The starting design is an antibody Fv set against a cold shock domain-containing protein from Ferruginivarius sediminum.

Target: MREESFASAANDDGGQFASGTVKFYRADKGFGFVTPDDGSGDVYLPSKVLDALGIDRLQKGQRVKLRRRQGAKGPEVEDLRVLAS

Starting design: VH: EVQLQQSGPELVRPGASMKISCKASGYTFTNYFMNWVKQSHGKNLEWIGLIYPSAGFISYNQKFKGKATLTVDKSSSTAYMELLSLTSEDSAVYYCARIPVDDDDDDASNYWGQGTTLTVSS VL: QAVVTQESALTTSPGETVTLTCRSSTGAVTTRYTVNWVQEKPDHLFTGLIGGKNRRNPGVPARFSGSLIGDKAALTITGAQTEDEAIYFCALFHDPLWVFGGGTKLTVL

This is the structural model for those sequences.
């Protein structure tokens, strides 16, 4: 059984993943924002996070899970998981 | 109608701090970057920084880090810029401006406040 | 440390076509930049002209257009009018930083 509910098992990944929706992503500018479901405010999404996943864009409305950290310009996405449509 | 209404002119002493307000109307305040710009006595425009109200995302021109602090009050659709440790070099007209970065947004127009004149007396 | 350069002054006549340019010290102004143009009239009256993908603000006359020409951004006024006498600034956005040009004083004689 290969289910990855694993974040509770051993992998304290430095924070919880939250569910959210891509507000926009500008591939030509290399950034965007994600709106978390918990209403905590939009979170900056830098291109390096998408690069690490091997993807170059996201559409407005795409469902995601995100882990965030405090960045130099405010909260930003540290890790992202794209949910199946 | 998009409008950006700034607070009135200020005369302050060196070493003081002051805060300029910019009340936005006619659009969804939290969906657009708010910018601040300095114009010294008819000189070039200097970009100070921007804030994205929905995210608390802030980007400063390096020259103004430590001089300016950007905040918003989302409930009143008002942006603020605080200038610290004022000197005569800070005497200028300051503008808030909604300058769009998203080329695909239907509302890609830029709008400027009327300016706030700051005079720092010697 | 990008520097954005514009012509310091240009002179034209009513009915003529004039083009103002906006150059970046970091290289060609490509479609990766967001380009905005603003007009300043006395006394400190700023009116947005062009934003986004060369979109005119509401109420801006059709004689104003934005484009990329070679490695520069350009503002073209086709059929200049005497009320177009003003200072014109461009601003370039890259990597959540804006840089303003020095402004072009346009005289219409």
């Amino acid at each position: 059984m290969r289910e990855e509910s694993f974040a509770s098992a051993a992998n304290d990944d430095g924070g919880q993943f939250a569910s959210g929706t891509v507000k926009f992503y500008r591939a030509d500018k290399g950034f965007g924002f994600v709106t978390p479901d918990d209403g905590s405010g939009d979170v900056y999404l830098p291109s390096k996070v998408l690069d690490a996943l091997g993807i170059d864009r996201l559409q407005k409305g795409q469902r995601v899970k995100l882990r965030r950290r405090q960045g130099a310009k405010g909260p930003e996405v540290e890790d992202l998981r794209v949910l199946a449509s | 109608e998009v409008q950006l209404q700034q607070s009135g002119p200020e005369l302050v002493r060196p070493g003081a701090s002051m805060k300029i307000s910019c009340k936005a109307s006619g659009y969804t305040f939290t969906n657009y970057f708010m910018n601040w710009v300095k114009q010294s006595h008819g000189k070039n425009l200097e970009w100070i920084g921007l804030i994205y109200p929905s995210a608390g995302f802030i980007s400063y021109n390096q020259k103004f880090k430590g001089k300016a602090t950007l905040t918003v009050d989302k409930s009143s659709s008002t942006a603020y810029m605080e200038l610290l440790s004022l000197t005569s070099e800070d005497s200028a007209v300051y503008y808030c401006a909604r300058i769009p970065v998203d080329d695909d947004d239907d509302d890609a127009s830029n709008y400027w406040g009327q300016g706030t004149t700051l005079t720092v007396s010697s | 440390q990008a520097v954005v350069t514009q012509e310091s002054a240009l002179t034209t006549s009513p009915g003529e076509t004039v083009t103002l340019t906006c150059r970046s010290s970091t290289g060609a102004v490509t479609t990766r930049y967001t380009v905005n143009w603003v007009q300043e009239k006395p006394d400190h009256l700023f009116t947005g002209l062009i934003g986004g993908k060369n979109r005119r603000n509401p109420g801006v006359p059709a004689r104003f257009s934005g484009s990329l020409i070679g490695d520069k951004a350009a503002l073209t006024i086709t059929g200049a009018q005497t009320e177009d006498e003003a200072i014109y600034f461009c601003a370039l956005f890259h990597d959540p930083l804006w840089v303003f040009g020095g402004g072009t004083k346009l005289t219409v004689l």

Every structure and binding outcome here comes from computation, not experiment. Numbering runs sequentially along each chain, and binder residues are marked VH or VL.

The Fv sits on the target's strands and neighbouring loops. VH Phe33, Tyr52, Ala55, Phe57 and Val101, with VL Phe93, cover an aromatic patch formed by the target's Phe31, Phe33 and Tyr44. At one edge, VH Asn31, Tyr52 and Ser54 hydrogen-bond to target Lys23. At another, VH Asp102 and Asp103 form salt bridges with target Arg26 and Lys29. Each step is compared with the incumbent, the best design so far.

What verdict would you give VH D102G with VL Y33R for binding the target? Neutral; predicted binding is flat. VH Asp102 gives up its salt bridge to target Arg26, but the glycine hydrogen-bonds to that arginine through its backbone. VL position 33 only grazes target Lys29 either way. Elsewhere, the salt bridge from VH Asp103 to that lysine goes, while VL Phe93 packs against it and the VH Thr30 backbone reaches target Lys23. Gains and losses may cancel, and the starting design stays.

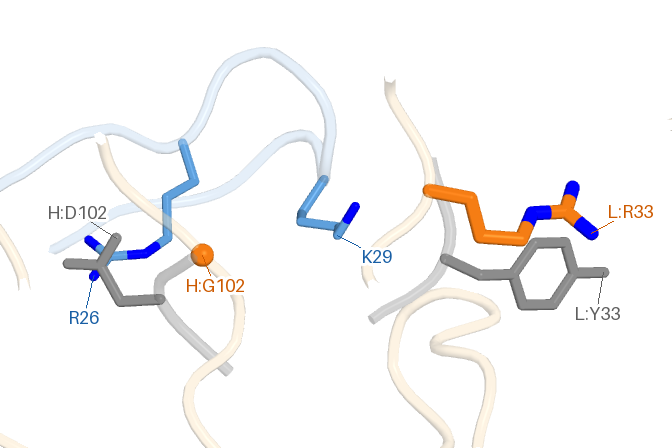
VH D102G and VL Y33R near target Arg26 and Lys29, with old side chains gray, new ones orange and target residues blue. The close-ups each come from a single predicted structure, whose polar contacts are dashed; a bond that most other predictions lack is treated as absent in the text.

What happens to affinity when VH A55F and VL R32H are introduced? Predicted affinity falls. VH Ala55 lies against target Phe33 and Asp42, whereas VL Arg32 only brushes target Asp28 and Lys29. The variant cannot be placed reliably. A phenyl ring may crowd a space suited to a methyl group, though the two mutations are not separated.

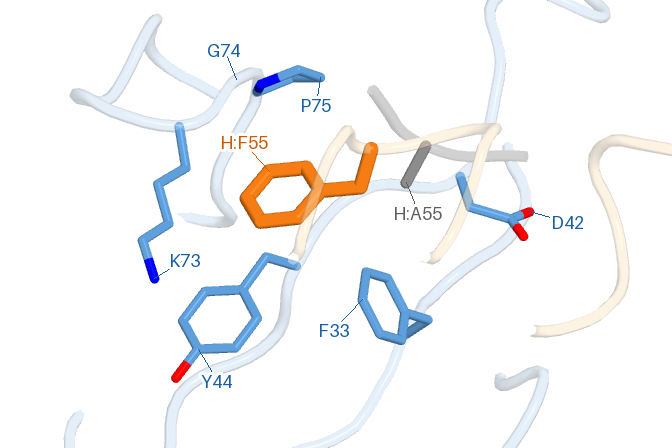
VH A55F with target Phe33, Asp42 and Tyr44.

Will VH N31D and S54L let the binder engage the target more strongly? No, less strongly, by the prediction. VH Asn31 hydrogen-bonds to target Lys23, and VH Ser54 to both that lysine and target Asp42. No dependable pose emerges for the variant. Leucine has no hydroxyl to offer these charged neighbours, which makes it a plausible culprit.

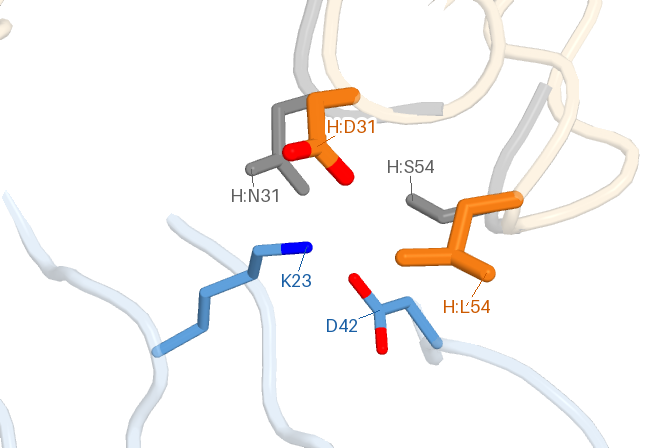
VH S54L and N31D with target Lys23 and Asp42.

Can you determine whether binding rises after VH F33E? It does not; computed binding falls. The binder's Phe33 rests on the target's Phe31 and Phe33. The variant's position is uncertain, but glutamate would remove ring packing and press a charge against a nonpolar surface, where shedding water is costly.

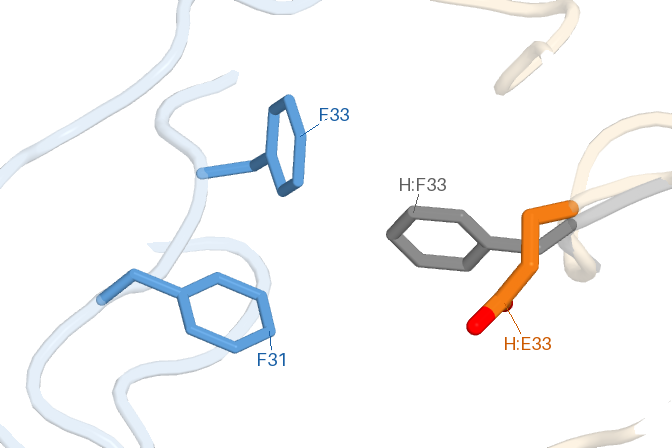
VH F33E, laid onto the earlier design's pose, with target Phe31 and Phe33.

Could you tell me whether VH N31W with S59Y damages the interface? Yes, binding is predicted to suffer. VH Asn31 hydrogen-bonds to target Lys23, and VH Ser59 packs against target Lys73. Both small polar residues become large aromatics. Crowding at either site could be responsible, but there is no trustworthy structure to show it.

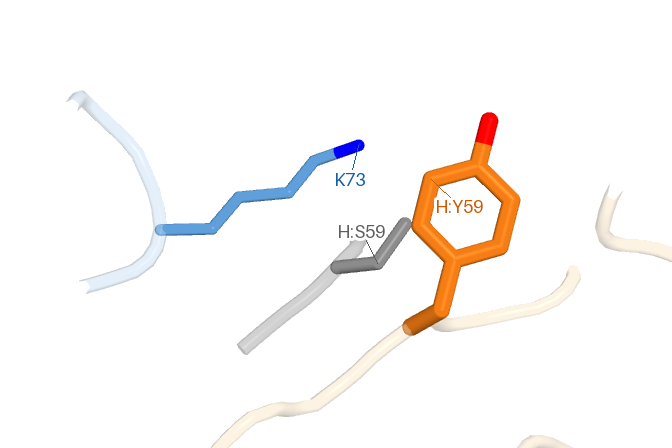
VH S59Y beside target Lys73.

Does VH F57T with VL P96A leave binding intact? No, it severely impairs predicted binding. VH Phe57 spans target Phe33, Tyr44 and Lys73, while VL Pro96 just skims that lysine. The variant finds no convincing placement. Threonine is probably too short to cover the same surface, although losing proline could also loosen the VL loop.

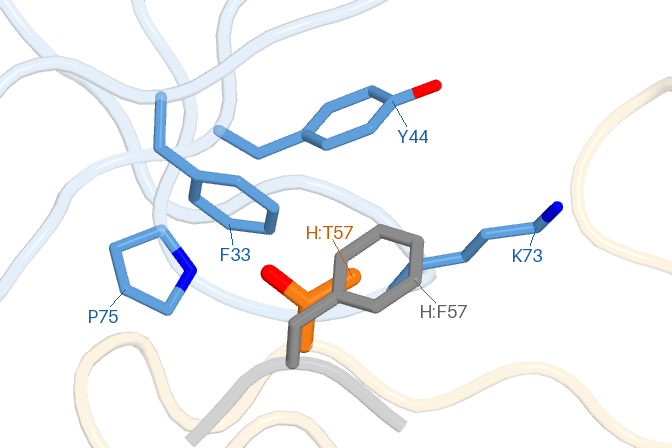
VH F57T with target Phe33, Tyr44, Lys73 and Pro75.

How would you judge VH Y52K with VL R32Y? Unfavourable; modelled binding goes down. VH Tyr52 does two jobs, packing on target Phe33 and hydrogen-bonding to target Lys23. Lysine would drop the ring and bring like charges together. That is an inference, since the pose is unresolved and VL Arg32, at the fringe of the site, changes too.

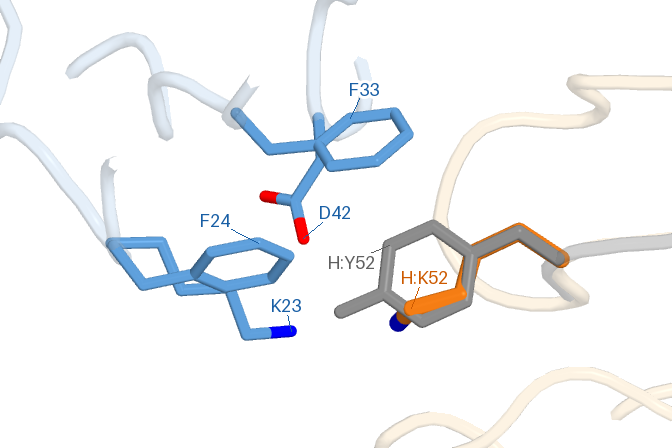
VH Y52K, laid onto the earlier design's pose, with target Lys23, Phe24, Phe33 and Asp42.

What happens to affinity with VH N31D and V101L? Predicted affinity holds steady. The hydrogen bond from VH position 31 to target Lys23 becomes a salt bridge, and VH Leu101 packs on target Phe31 as valine does. An exposed salt bridge often adds little over a hydrogen bond. Aspartate being tolerated here casts more suspicion on VH S54L in the earlier pair. The incumbent stays.

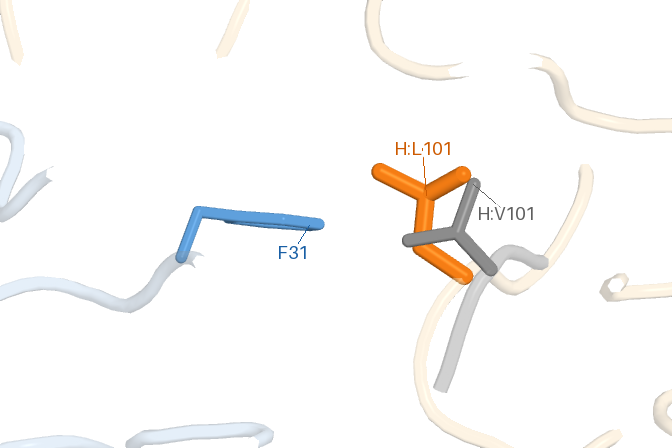
VH V101L beside target Phe31.

Will VH F57M and D102W give a stronger hold on the target? No, a weaker one is predicted. The ring of VH Phe57, lying on target Phe33, Tyr44 and Lys73, becomes a flexible chain, and a bulky indole replaces the acid paired with target Arg26. Either could hurt, and the modelled complex is too uncertain to say which.

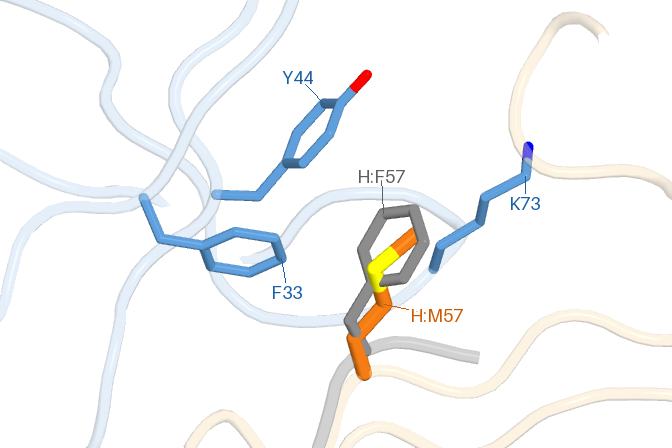
VH F57M with target Phe33, Tyr44 and Lys73.

Does binding rise after VH F57W? Yes, computed binding rises sharply. Tryptophan keeps the packing on target Phe33, Tyr44 and Lys73 and extends it to Gly74. The backbones of VH Thr30 and VL Thr31 also gain hydrogen bonds to target Lys23 and Lys29, respectively. The broader ring seems to fill this surface better, which fits the poor showing of the pairs containing threonine and methionine here. This design becomes the incumbent.

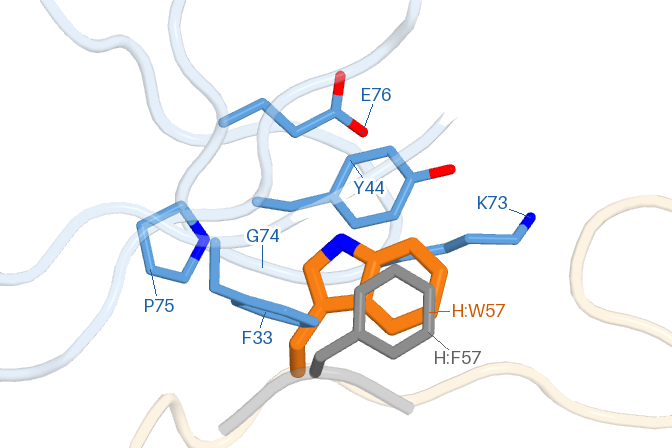
VH F57W with target Phe33, Tyr44, Lys73 and Gly74.

Would you say VH N31L with S54N damages the interface? Yes, predicted binding suffers badly. VH Leu31 hardly reaches target Lys23, and VH Asn54 still hydrogen-bonds to target Asp42 but loses both the lysine and the backbone-to-backbone bond. VH Tyr52 gains a bond to target Asp42, yet VH Thr30 lets go of the lysine, VH Phe33 leaves target Phe31, and VH Ala55 leaves target Phe33. Disturbing the polar edge appears to unsettle the packing beside it.

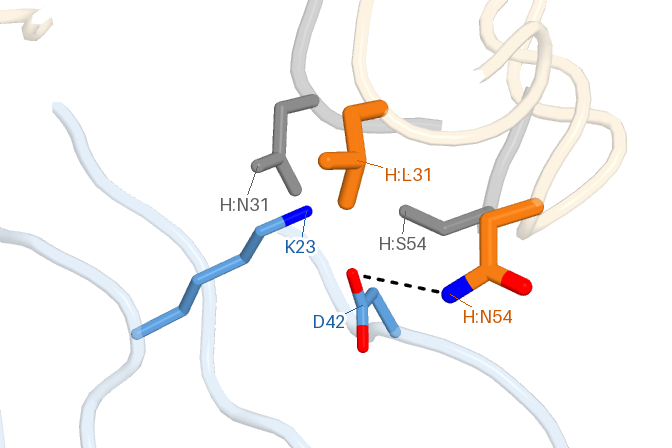
VH S54N and N31L with target Lys23 and Asp42.

Does VH F33R leave binding intact? No, it greatly weakens binding in the model. Arginine replaces the ring lying on target Phe31 and Phe33, and no reliable pose results. With both charges faring poorly, this position seems to need nonpolar packing.

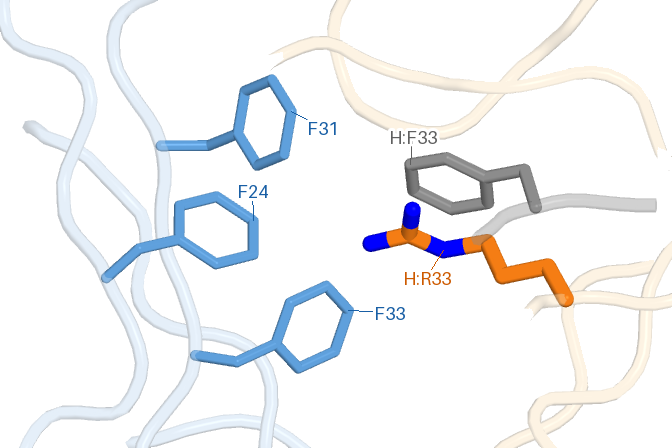
VH F33R with target Phe24, Phe31 and Phe33.

What is your verdict on VH S54N alone? Strongly unfavourable; predicted binding drops far. Asparagine again holds target Asp42 without serine's bond to target Lys23 or its backbone pairing, and VH Thr30 loses the lysine too. This mutation is therefore enough for a large loss without VH N31L. Polarity alone does not suffice: serine's small size probably lets side chain and backbone bond at once.

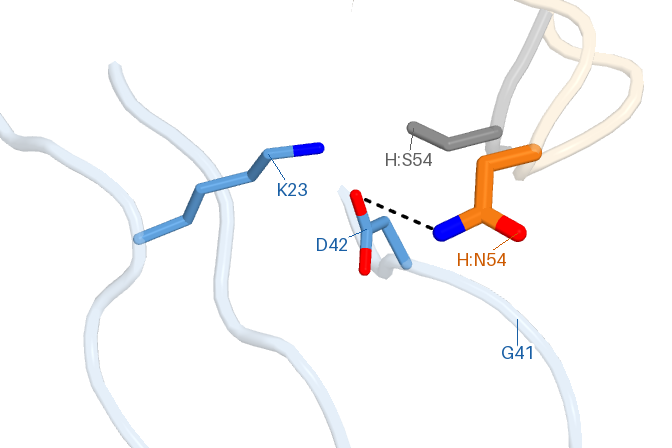
VH S54N with target Lys23, Gly41 and Asp42.

What does VL T34S do to affinity? Computed affinity stays about level. In the incumbent, VL Thr34 makes only glancing contact with target Lys29, and serine does likewise. The VL Thr31 backbone loses its bond to that lysine at little apparent cost. The incumbent is kept.

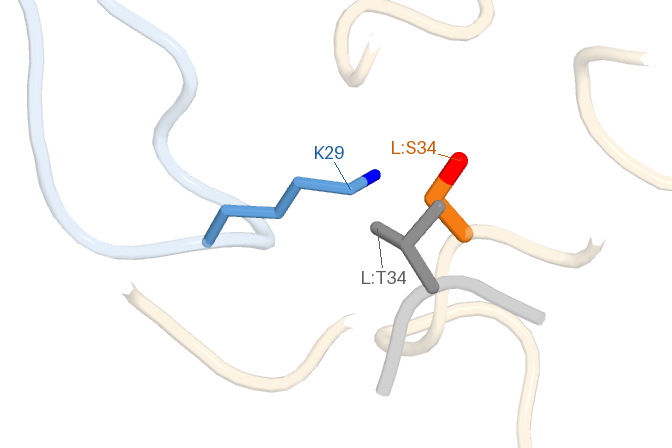
VL T34S beside target Lys29.

Will VH S54L and D104H let the binder engage more strongly? No, far less strongly, according to the prediction. In the incumbent, VH Asp104 packs against target Arg26 and forms a salt bridge with it, while VH Ser54 links target Lys23 and Asp42. The variant has no settled pose. Both sites lose a well-matched partner, so the blame cannot be divided.

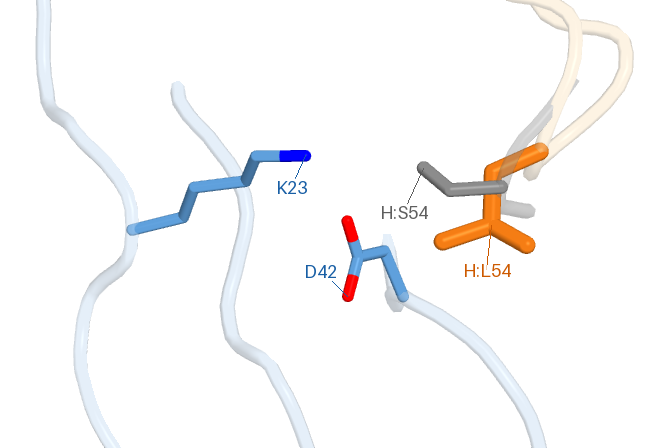
VH S54L with target Lys23 and Asp42.

Can you work out whether binding rises after VH D102V with VL H94N? Yes, predicted binding rises substantially. VH Val102 gives up the salt bridge to target Arg26 but still packs against it, and adds target Phe24. VL position 94 has no lasting target contact before or after. Valine is the likelier contributor, though it is not tested alone. Given the earlier pairs with glycine and tryptophan, compact nonpolar packing may suit this spot best. Both mutations join the incumbent.

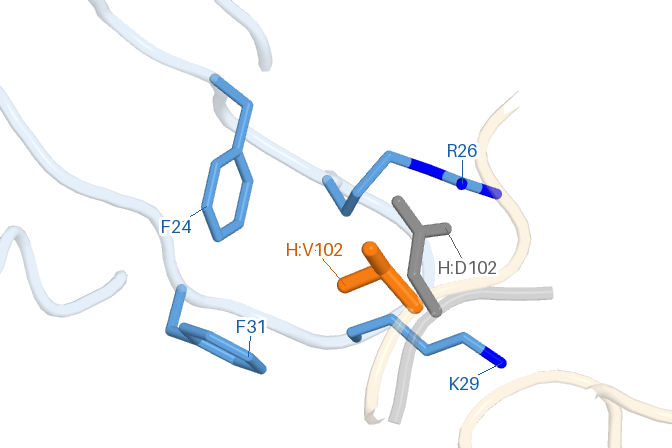
VH D102V with target Phe24, Arg26, Lys29 and Phe31.

Do VL D95I and W98M damage the interface? No, they are predicted to benefit binding. VL Asp95 packs on target Phe31 and Tyr44 and hydrogen-bonds to the tyrosine. Isoleucine keeps the packing without that bond, and VH Phe33 slips off target Phe31. VL position 98 makes no consistent target contact as either residue. The contacts alone do not explain the gain, but removing a charge from the aromatic patch might. Both mutations are carried forward.

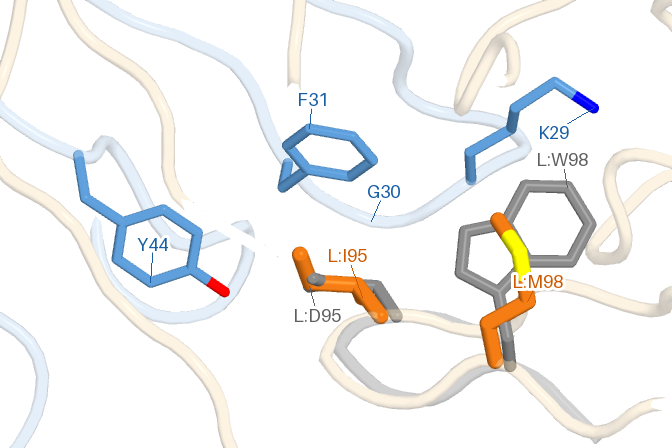
VL D95I and W98M with target Lys29, Gly30, Phe31 and Tyr44.

Does VH W57M with D103G leave binding intact? No, it impairs computed binding. Methionine keeps target Phe33 and Tyr44 but loses Lys73 and Gly74, and glycine abandons the salt bridges from VH Asp103 to target Arg26 and Lys29. VH Ser54 also loses target Lys23, and VH Val102 loses a contact with target Phe31. Reduced coverage and lost charge pairing may both contribute. The incumbent stands.

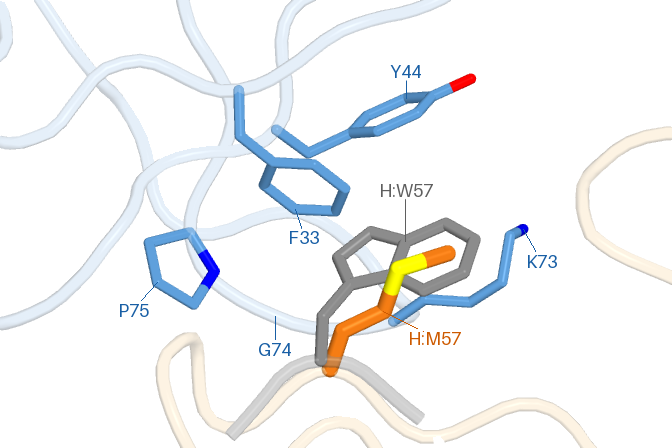
VH W57M with target Phe33, Tyr44, Lys73 and Gly74.

The best design thus carries VH F57W and D102V with VL H94N, D95I and W98M. It is predicted to bind far better than the start, and its interface is modelled with confidence.

Final design: VH: EVQLQQSGPELVRPGASMKISCKASGYTFTNYFMNWVKQSHGKNLEWIGLIYPSAGWISYNQKFKGKATLTVDKSSSTAYMELLSLTSEDSAVYYCARIPVVDDDDDASNYWGQGTTLTVSS VL: QAVVTQESALTTSPGETVTLTCRSSTGAVTTRYTVNWVQEKPDHLFTGLIGGKNRRNPGVPARFSGSLIGDKAALTITGAQTEDEAIYFCALFNIPLMVFGGGTKLTVL

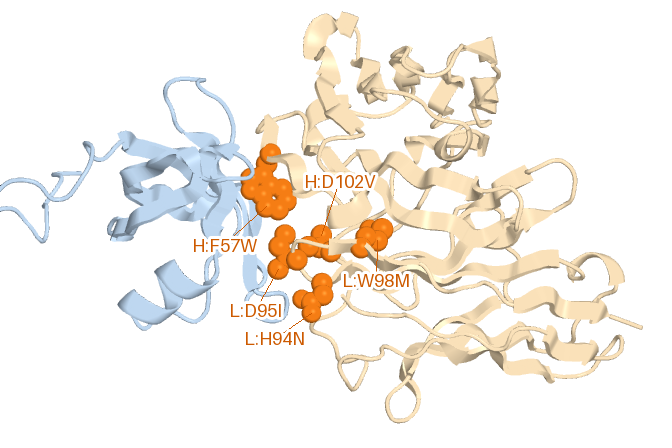
The final complex, with the target pale blue, the binder pale orange and side chains that differ from the start as orange spheres.

What, then, does this target want? The predictions favour nonpolar cover over its Phe31, Phe33 and Tyr44. The clearest gain is a broad ring at VH 57, with tryptophan reaching on to target Lys73 and Gly74. Aromatics at VH 33 and 52 and VL 93 accompany it, along with a small residue at VH 55 and valine or leucine at VH 101. Valine at VH 102 and isoleucine at VL 95 also appear to suit this face, though each arrives with a second mutation.

Around the rim, the predictions favour closely fitted polar groups: serine at VH 54 between target Lys23 and Asp42, asparagine or aspartate at VH 31, and acids at VH 103 and 104 facing the basic patch of target Arg26 and Lys29. They argue against a charge at VH 33 or a larger residue at VH 54 and, less firmly, against shrinking VH 57, putting lysine at VH 52 or adding bulky rings at VH 31, 55, 59 and 102.